A nanobody against a peptidoglycan-associated lipoprotein

An arginine in a loop of the peptidoglycan-associated lipoprotein from Halobacteriovoraceae meets the starting nanobody's CDR1, CDR3 and framework all at once. Around it, the target offers glutamates, phenylalanines and a polar loop near the N-terminus.

Target sequence: MDASDVDLELNADSDSGKTGPLQTVNFAYNSASLSSATKDKLRAAATFLKAASSVEVQVEGHCDERGGVQYNLALGERRAKAVRNYLVALGVSGSRISTISFGKERPVAFGHDESAWSQNRRGNFVITAK

Starting nanobody: QVQLVESGGGLVQPGGSLRLSCAASRSTFRRYNDGWYRQAPGKERESVASHYILRDALYADSVKGRFTISRDNAKNTVYLQMNSLKPEDTAVYYCTTAYVKVDPLSWGQGTQVTVSS

Computed backbone of the complex, before any changes:
Amino acid sequence: MDASDVDLELNADSDSGKTGPLQTVNFAYNSASLSSATKDKLRAAATFLKAASSVEVQVEGHCDERGGVQYNLALGERRAKAVRNYLVALGVSGSRISTISFGKERPVAFGHDESAWSQNRRGNFVITAK
Amino acid sequence: QVQLVESGGGLVQPGGSLRLSCAASRSTFRRYNDGWYRQAPGKERESVASHYILRDALYADSVKGRFTISRDNAKNTVYLQMNSLKPEDTAVYYCTTAYVKVDPLSWGQGTQVTVSS
Repeated sequence: MDASDVDLELNADSDSGKTGPLQTVNFAYNSASLSSATKDKLRAAATFLKAASSVEVQVEGHCDERGGVQYNLALGERRAKAVRNYLVALGVSGSRISTISFGKERPVAFGHDESAWSQNRRGNFVITAK
Repeated sequence: QVQLVESGGGLVQPGGSLRLSCAASRSTFRRYNDGWYRQAPGKERESVASHYILRDALYADSVKGRFTISRDNAKNTVYLQMNSLKPEDTAVYYCTTAYVKVDPLSWGQGTQVTVSS
């Protein structure tokens, strides 16, 4: 348990809603750019991670279904790295943040429209140490 | 690099059942996320089921209620129980897994499932 009041569970992920200040971030179509809303979430995440020095995370990059498997693996990687790089710029040690891309292979929504696609374009945090 | 081996595929009649297994070559990495995918001839690979260890499993609409993902941590194996099989379930089935701090996403070689009379 870190110095925070947040009770984190190992292997919990932010898509579950159970990772406190570590929240899933979303992306626009075909983009790895961080929106202002995403940057707000990442500032809160960085504040938490700096206070809870034993916590480590893996950032998963995810895409919607459009496009090929390999294209989306690369896009997911760019998304995960954009998140990691921003947290590092905010003062979180890079050794505490790993990245992985799932491309389009781990949807959280299975529809074929924007209501599903917008949910799938995301960066998901996984607690890998505490 | 972790090696995954799928097994349990075969030829089955409509309405039948199969249990697919996915064994990992290494037991020392901590798995947190497992998935099953399938690819029919001439089609793109599609997600069938996914399971983050601390959440309820998610299923594609086409298989919901018929397929169940599960795991046996002692055997480092994940399963896909497939019931009420239909001809449209015919495909090569692949498992994937994610490990904490292991870069390449692991993929298996696949196991063929054929549903026909």

All structures and outcomes here are computed by a predictive model, and none is measured in the laboratory. Numbering is sequential along each chain, with no antibody scheme. Each design mutates the baseline, meaning the best binder so far, and is compared with it.

The first design combines R55T in CDR2 with T97R in CDR3. R55 forms a salt bridge with target D13 and rests against target S16, while T97 only grazes the loop arginine, R106. The pair is predicted to bind far worse. No reliable pose emerges, so the new contacts are unknown. Losing the salt bridge or placing a positive charge near R106 could each be responsible.

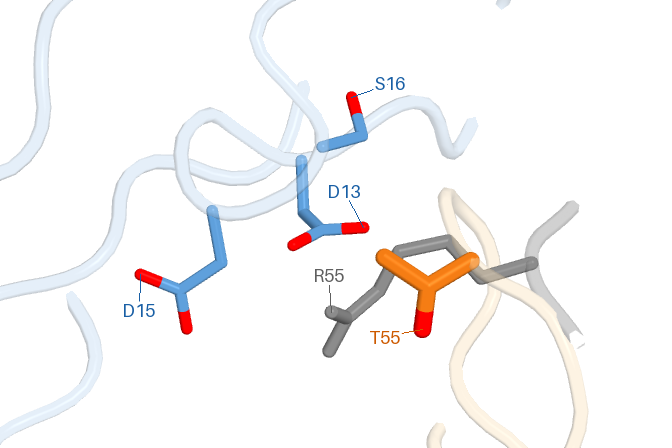
R55T, laid onto the earlier pose near target D13, D15 and S16, with the old side chain gray, the new one orange and target residues blue. The close-ups each come from a single predicted structure, whose polar contacts are dashed; the text goes by what most predictions agree on, which may be fewer bonds.

D103E lengthens an acidic CDR3 side chain that brushes target T99 and I100. Predicted binding is about the same, and the baseline stands. The glutamate now lies against I100, apparently too small a gain to matter by itself.

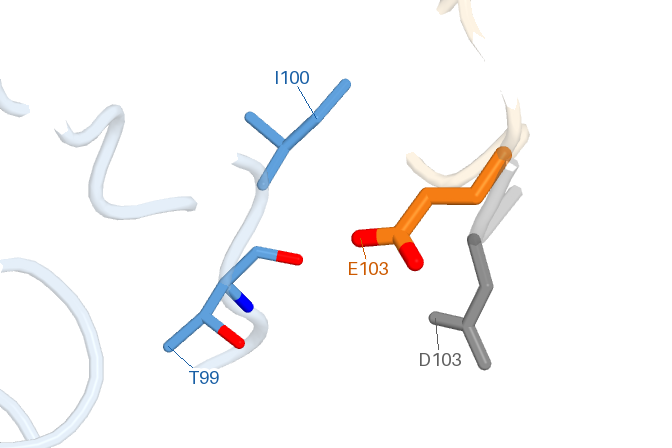
D103E beside target T99 and I100.

I53V and R55K are conservative mutations in CDR2, where I53 touches target N11 and R55 engages target D13 and S16. Together they are expected to hurt badly. The complex cannot be placed with confidence. Lysine keeps the charge but lacks arginine's forked hydrogen-bonding group, which may matter at D13. Both designs that remove R55 fare poorly, though neither isolates it.

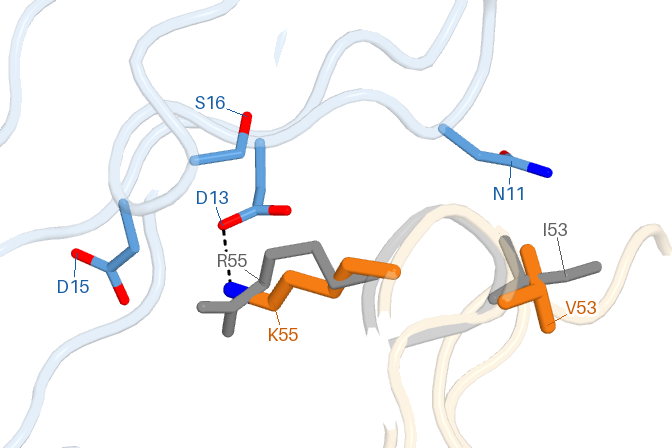
R55K and I53V with target N11, D13, D15 and S16.

The next design pairs G35S in CDR1 with L58G in CDR2. G35 sits at the edge of target R106, and L58 leans on target V108. This design is predicted to bind worse. S35 gains a hydrogen bond to R106, but G58 leaves V108 and merely skims target F110. Binder Y52 also loses target D13 and E60, and binder R55 approaches the like charge of target R122. These costs probably outweigh the new bond, although neither mutation can be singled out.

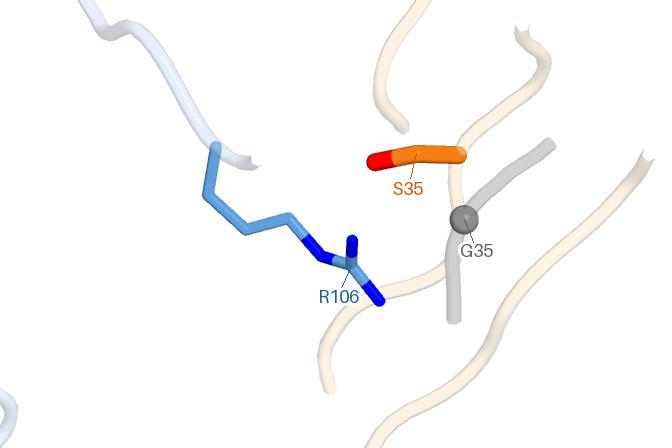
G35S next to target R106.

G35W puts the largest side chain in place of that same glycine, which has only marginal contact with target R106. It is predicted to diminish binding sharply. No dependable pose results; a plausible inference is that the indole ring has no room beside the arginine.

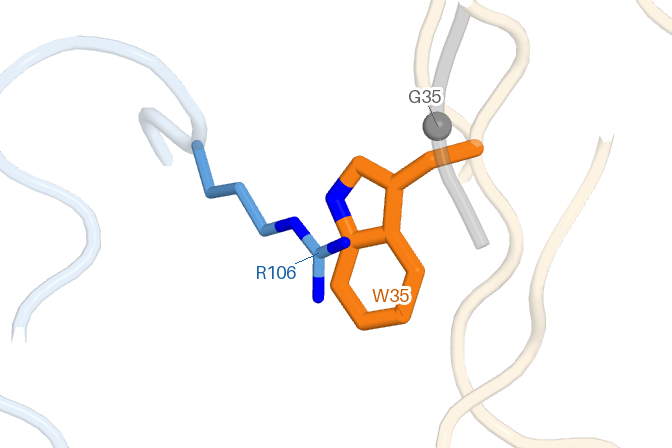
G35W next to target R106.

N33D turns an amide into an acid in CDR1, where N33 lies against target R106 and hydrogen-bonds to it. The mutation is expected to hurt. Instead of pairing with the arginine, D33 ends up near target E60, and the pose shifts. Binder R31 gains salt bridges to target D13 and E60, while binder Y32 loses its hydrogen bonds to target Q58 and E60. Repulsion between the acids is the likely cause: a new charge has to suit all its neighbors.

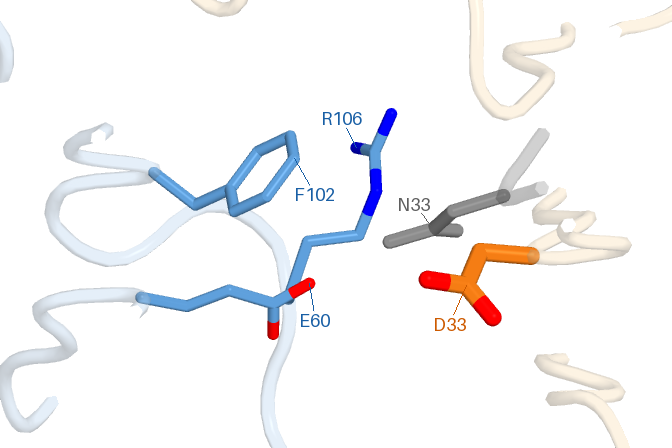
N33D among target E60, F102 and R106.

Y59W enlarges a CDR2 aromatic residue that makes glancing contact with target F110. It is predicted to boost binding and enters the baseline. The tryptophan touches F110 just as lightly, and binder R55 loses some packing against target D13, so the contacts do not explain the gain.

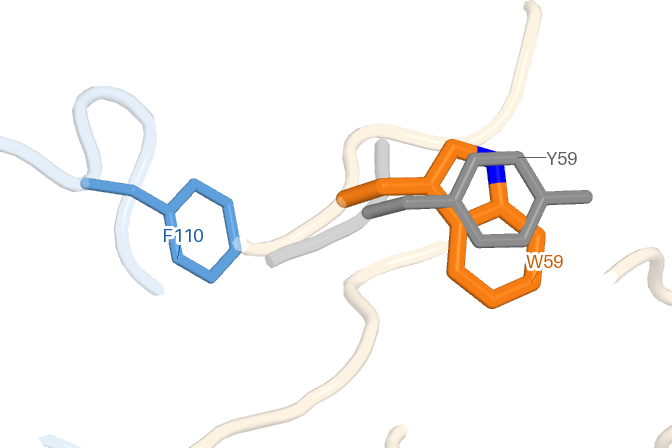
Y59W near target F110.

T96I replaces a CDR3 threonine whose hydroxyl hydrogen-bonds to target R106. The design is predicted to bind worse. Isoleucine presses against the arginine but can bond to it only through the backbone, and a hydrogen bond to the backbone of target E105 passes from binder Y37 to S47. R106 seems to prefer a polar partner here over additional hydrocarbon.

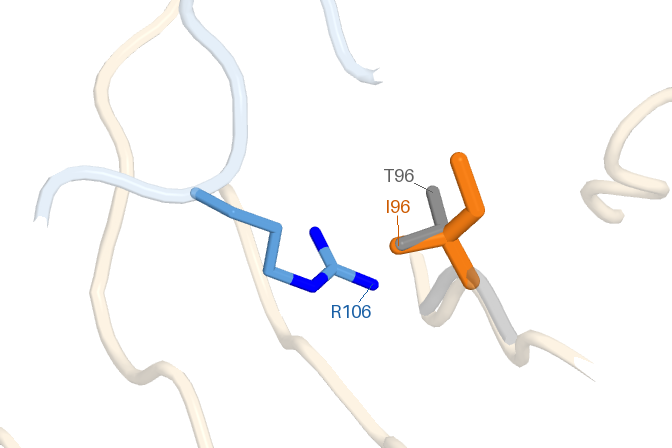
T96I beside target R106.

K101S shortens and neutralizes a CDR3 lysine that forms a salt bridge with target E56. This is predicted to diminish binding. Serine makes only faint contact with target Q58, and the missing charge pair is the simplest explanation.

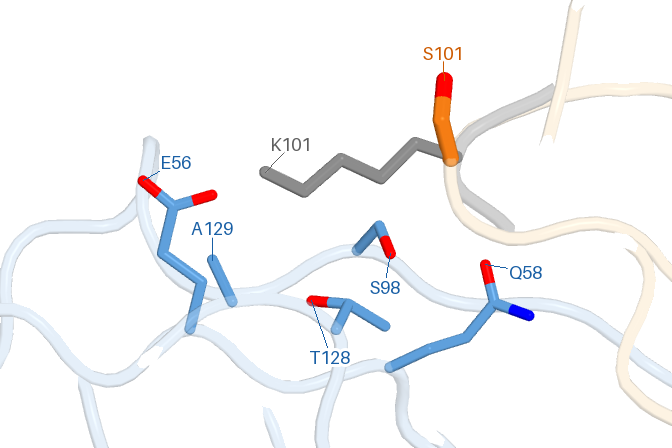
K101S with target E56, Q58, S98, T128 and A129.

Y99H changes a CDR3 ring that scarcely reaches target Q58. The exchange is expected to hurt. Histidine is similarly peripheral, while binder Y32 loses packing against target E60 and binder W107 gains it against target E105. The effect may be indirect, perhaps through loop shape, since the residue's own contacts do not account for it.

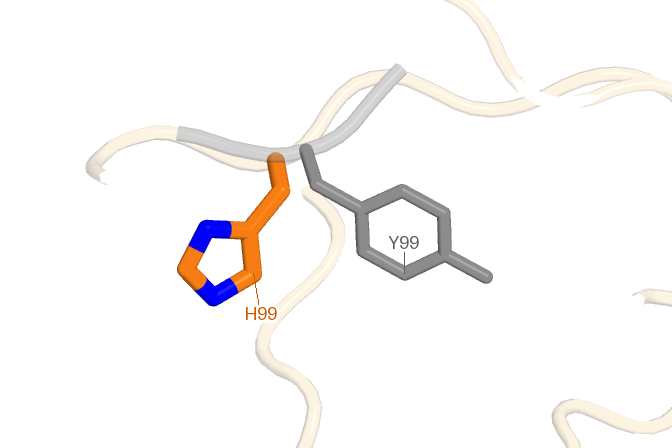
Y99H, with no target residue close enough to be drawn.

N33S returns to the CDR1 asparagine, which in this baseline rests on target F102 and hydrogen-bonds to target R106. The design is predicted to bind far better and becomes the baseline, retaining W59. Serine keeps a hydrogen bond to R106. Binder Y52 now meets that arginine too, and binder S50 settles against target P107 and bonds to its backbone. A smaller, neutral side chain probably lets the surfaces draw closer, without the repulsion suspected for aspartate.

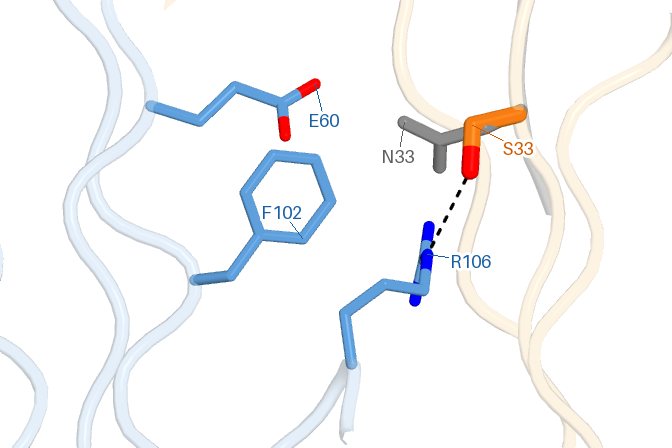
N33S among target E60, F102 and R106.

Y32H alters the neighboring tyrosine, which contacts target N11, E60 and V126 and hydrogen-bonds to target Q58 and E60. It is predicted to diminish binding greatly. Histidine keeps the bond to E60 and the contact with V126 but gives up the rest. Binder Y52 also parts from target R106, and the backbone of binder K101 from Q58. The shorter ring apparently cannot span the patch as tyrosine does.

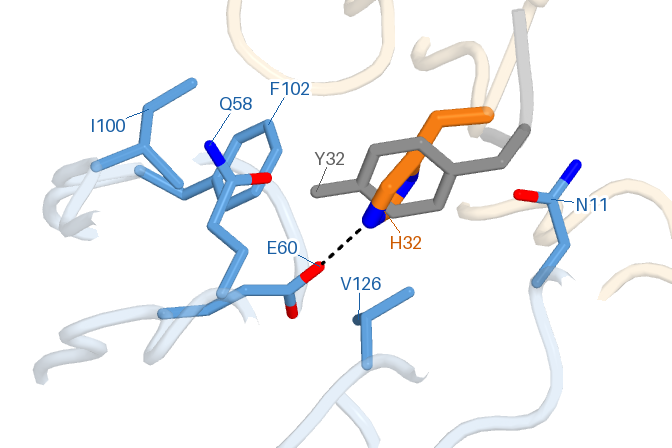
Y32H with target N11, Q58, E60, I100, F102 and V126.

Another design joins D103E to P104F in CDR3. D103 lightly touches target T99 and I100, and P104 has no consistent target contact. The combination is expected to help, and both mutations pass into the baseline. E103 lies along target S98 and T99 and hydrogen-bonds to the T99 backbone, whereas F104 just grazes I100. The backbones of binder S33 and T96 gain bonds to target R106, although binder R45 nears the like charge of target K104. Since D103E alone was neutral on an earlier baseline, replacing proline may free the loop to use the longer acid, but the credit cannot be divided with certainty.

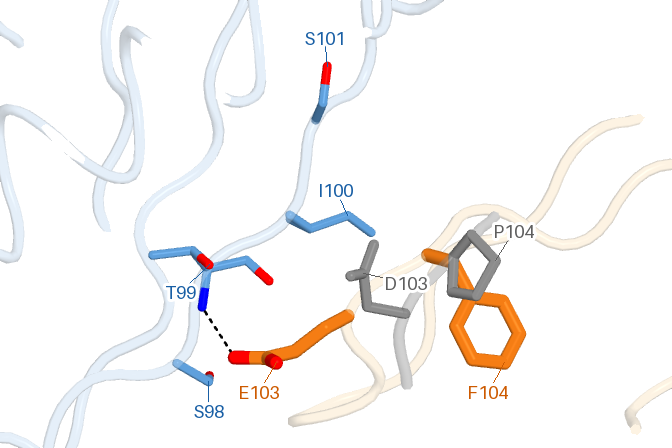
D103E and P104F along target S98, T99, I100 and S101.

Y52G and W59Y change CDR2 together. Y52 rests against target D13 and E60 and hydrogen-bonds to the latter, while W59 skims target F110. The result is predicted to bind far worse. Glycine makes no lasting target contact, Y59 still skims F110, and binder S33 loses its backbone bond to target R106. Removing the Y52 ring and hydroxyl is probably costly, but the design also reverses a favorable mutation, so both may contribute.

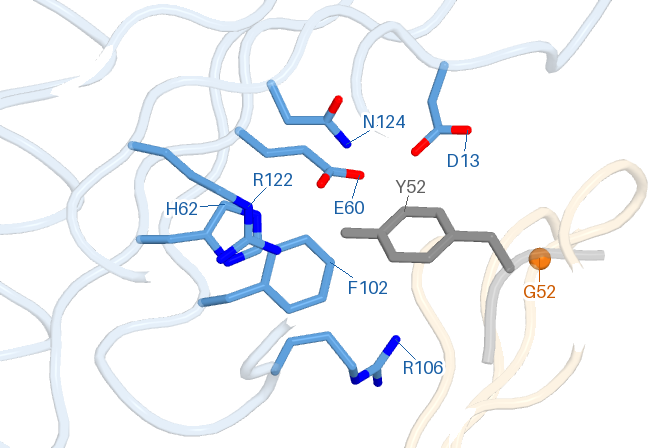
Y52G with target D13, E60, H62, F102, R106, R122 and N124.

L54H puts a polar ring in place of a CDR2 leucine lying across target E9, N11 and A12. Binding is predicted to be essentially unchanged, and the baseline keeps its leucine. Histidine retains only a light touch on N11, suggesting that this packing contributes little.

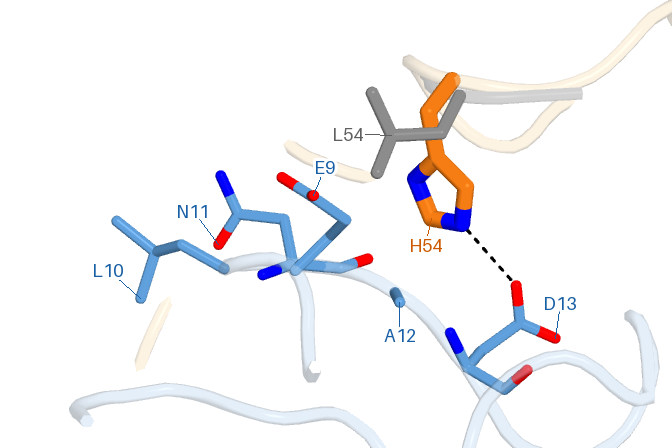
L54H beside target E9, L10, N11, A12 and D13.

The best design overall carries N33S, Y59W, D103E and P104F. It is predicted to bind far better than the starting nanobody, and its interface is modelled with confidence.

Final nanobody: QVQLVESGGGLVQPGGSLRLSCAASRSTFRRYSDGWYRQAPGKERESVASHYILRDALWADSVKGRFTISRDNAKNTVYLQMNSLKPEDTAVYYCTTAYVKVEFLSWGQGTQVTVSS

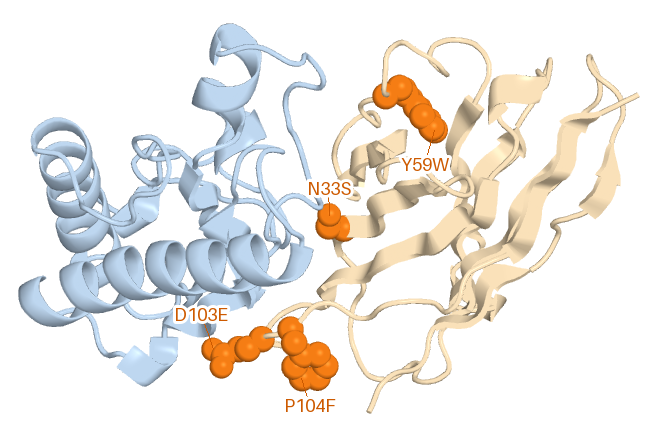
The final complex, with the target pale blue, the binder pale orange and the side chains that differ from the start as orange spheres.

For this target, the predictions favor small, neutral hydrogen-bonding partners for its R106: serine at binder position 33 and threonine at 96, with glycine kept at 35. They favor tyrosine at 32, and probably at 52, to engage target E60. Lysine at 101 suits target E56, and arginine at 55 appears to suit target D13, though that evidence comes from paired mutations. Tryptophan at 59 is preferred for unclear reasons, glutamate at 103 and phenylalanine at 104 are favored together, and position 54 accepts either leucine or histidine. The predictions argue against an acid at 33, bulk at 35, isoleucine at 96, histidine at 32 or 99, and giving up the salt bridge at 101.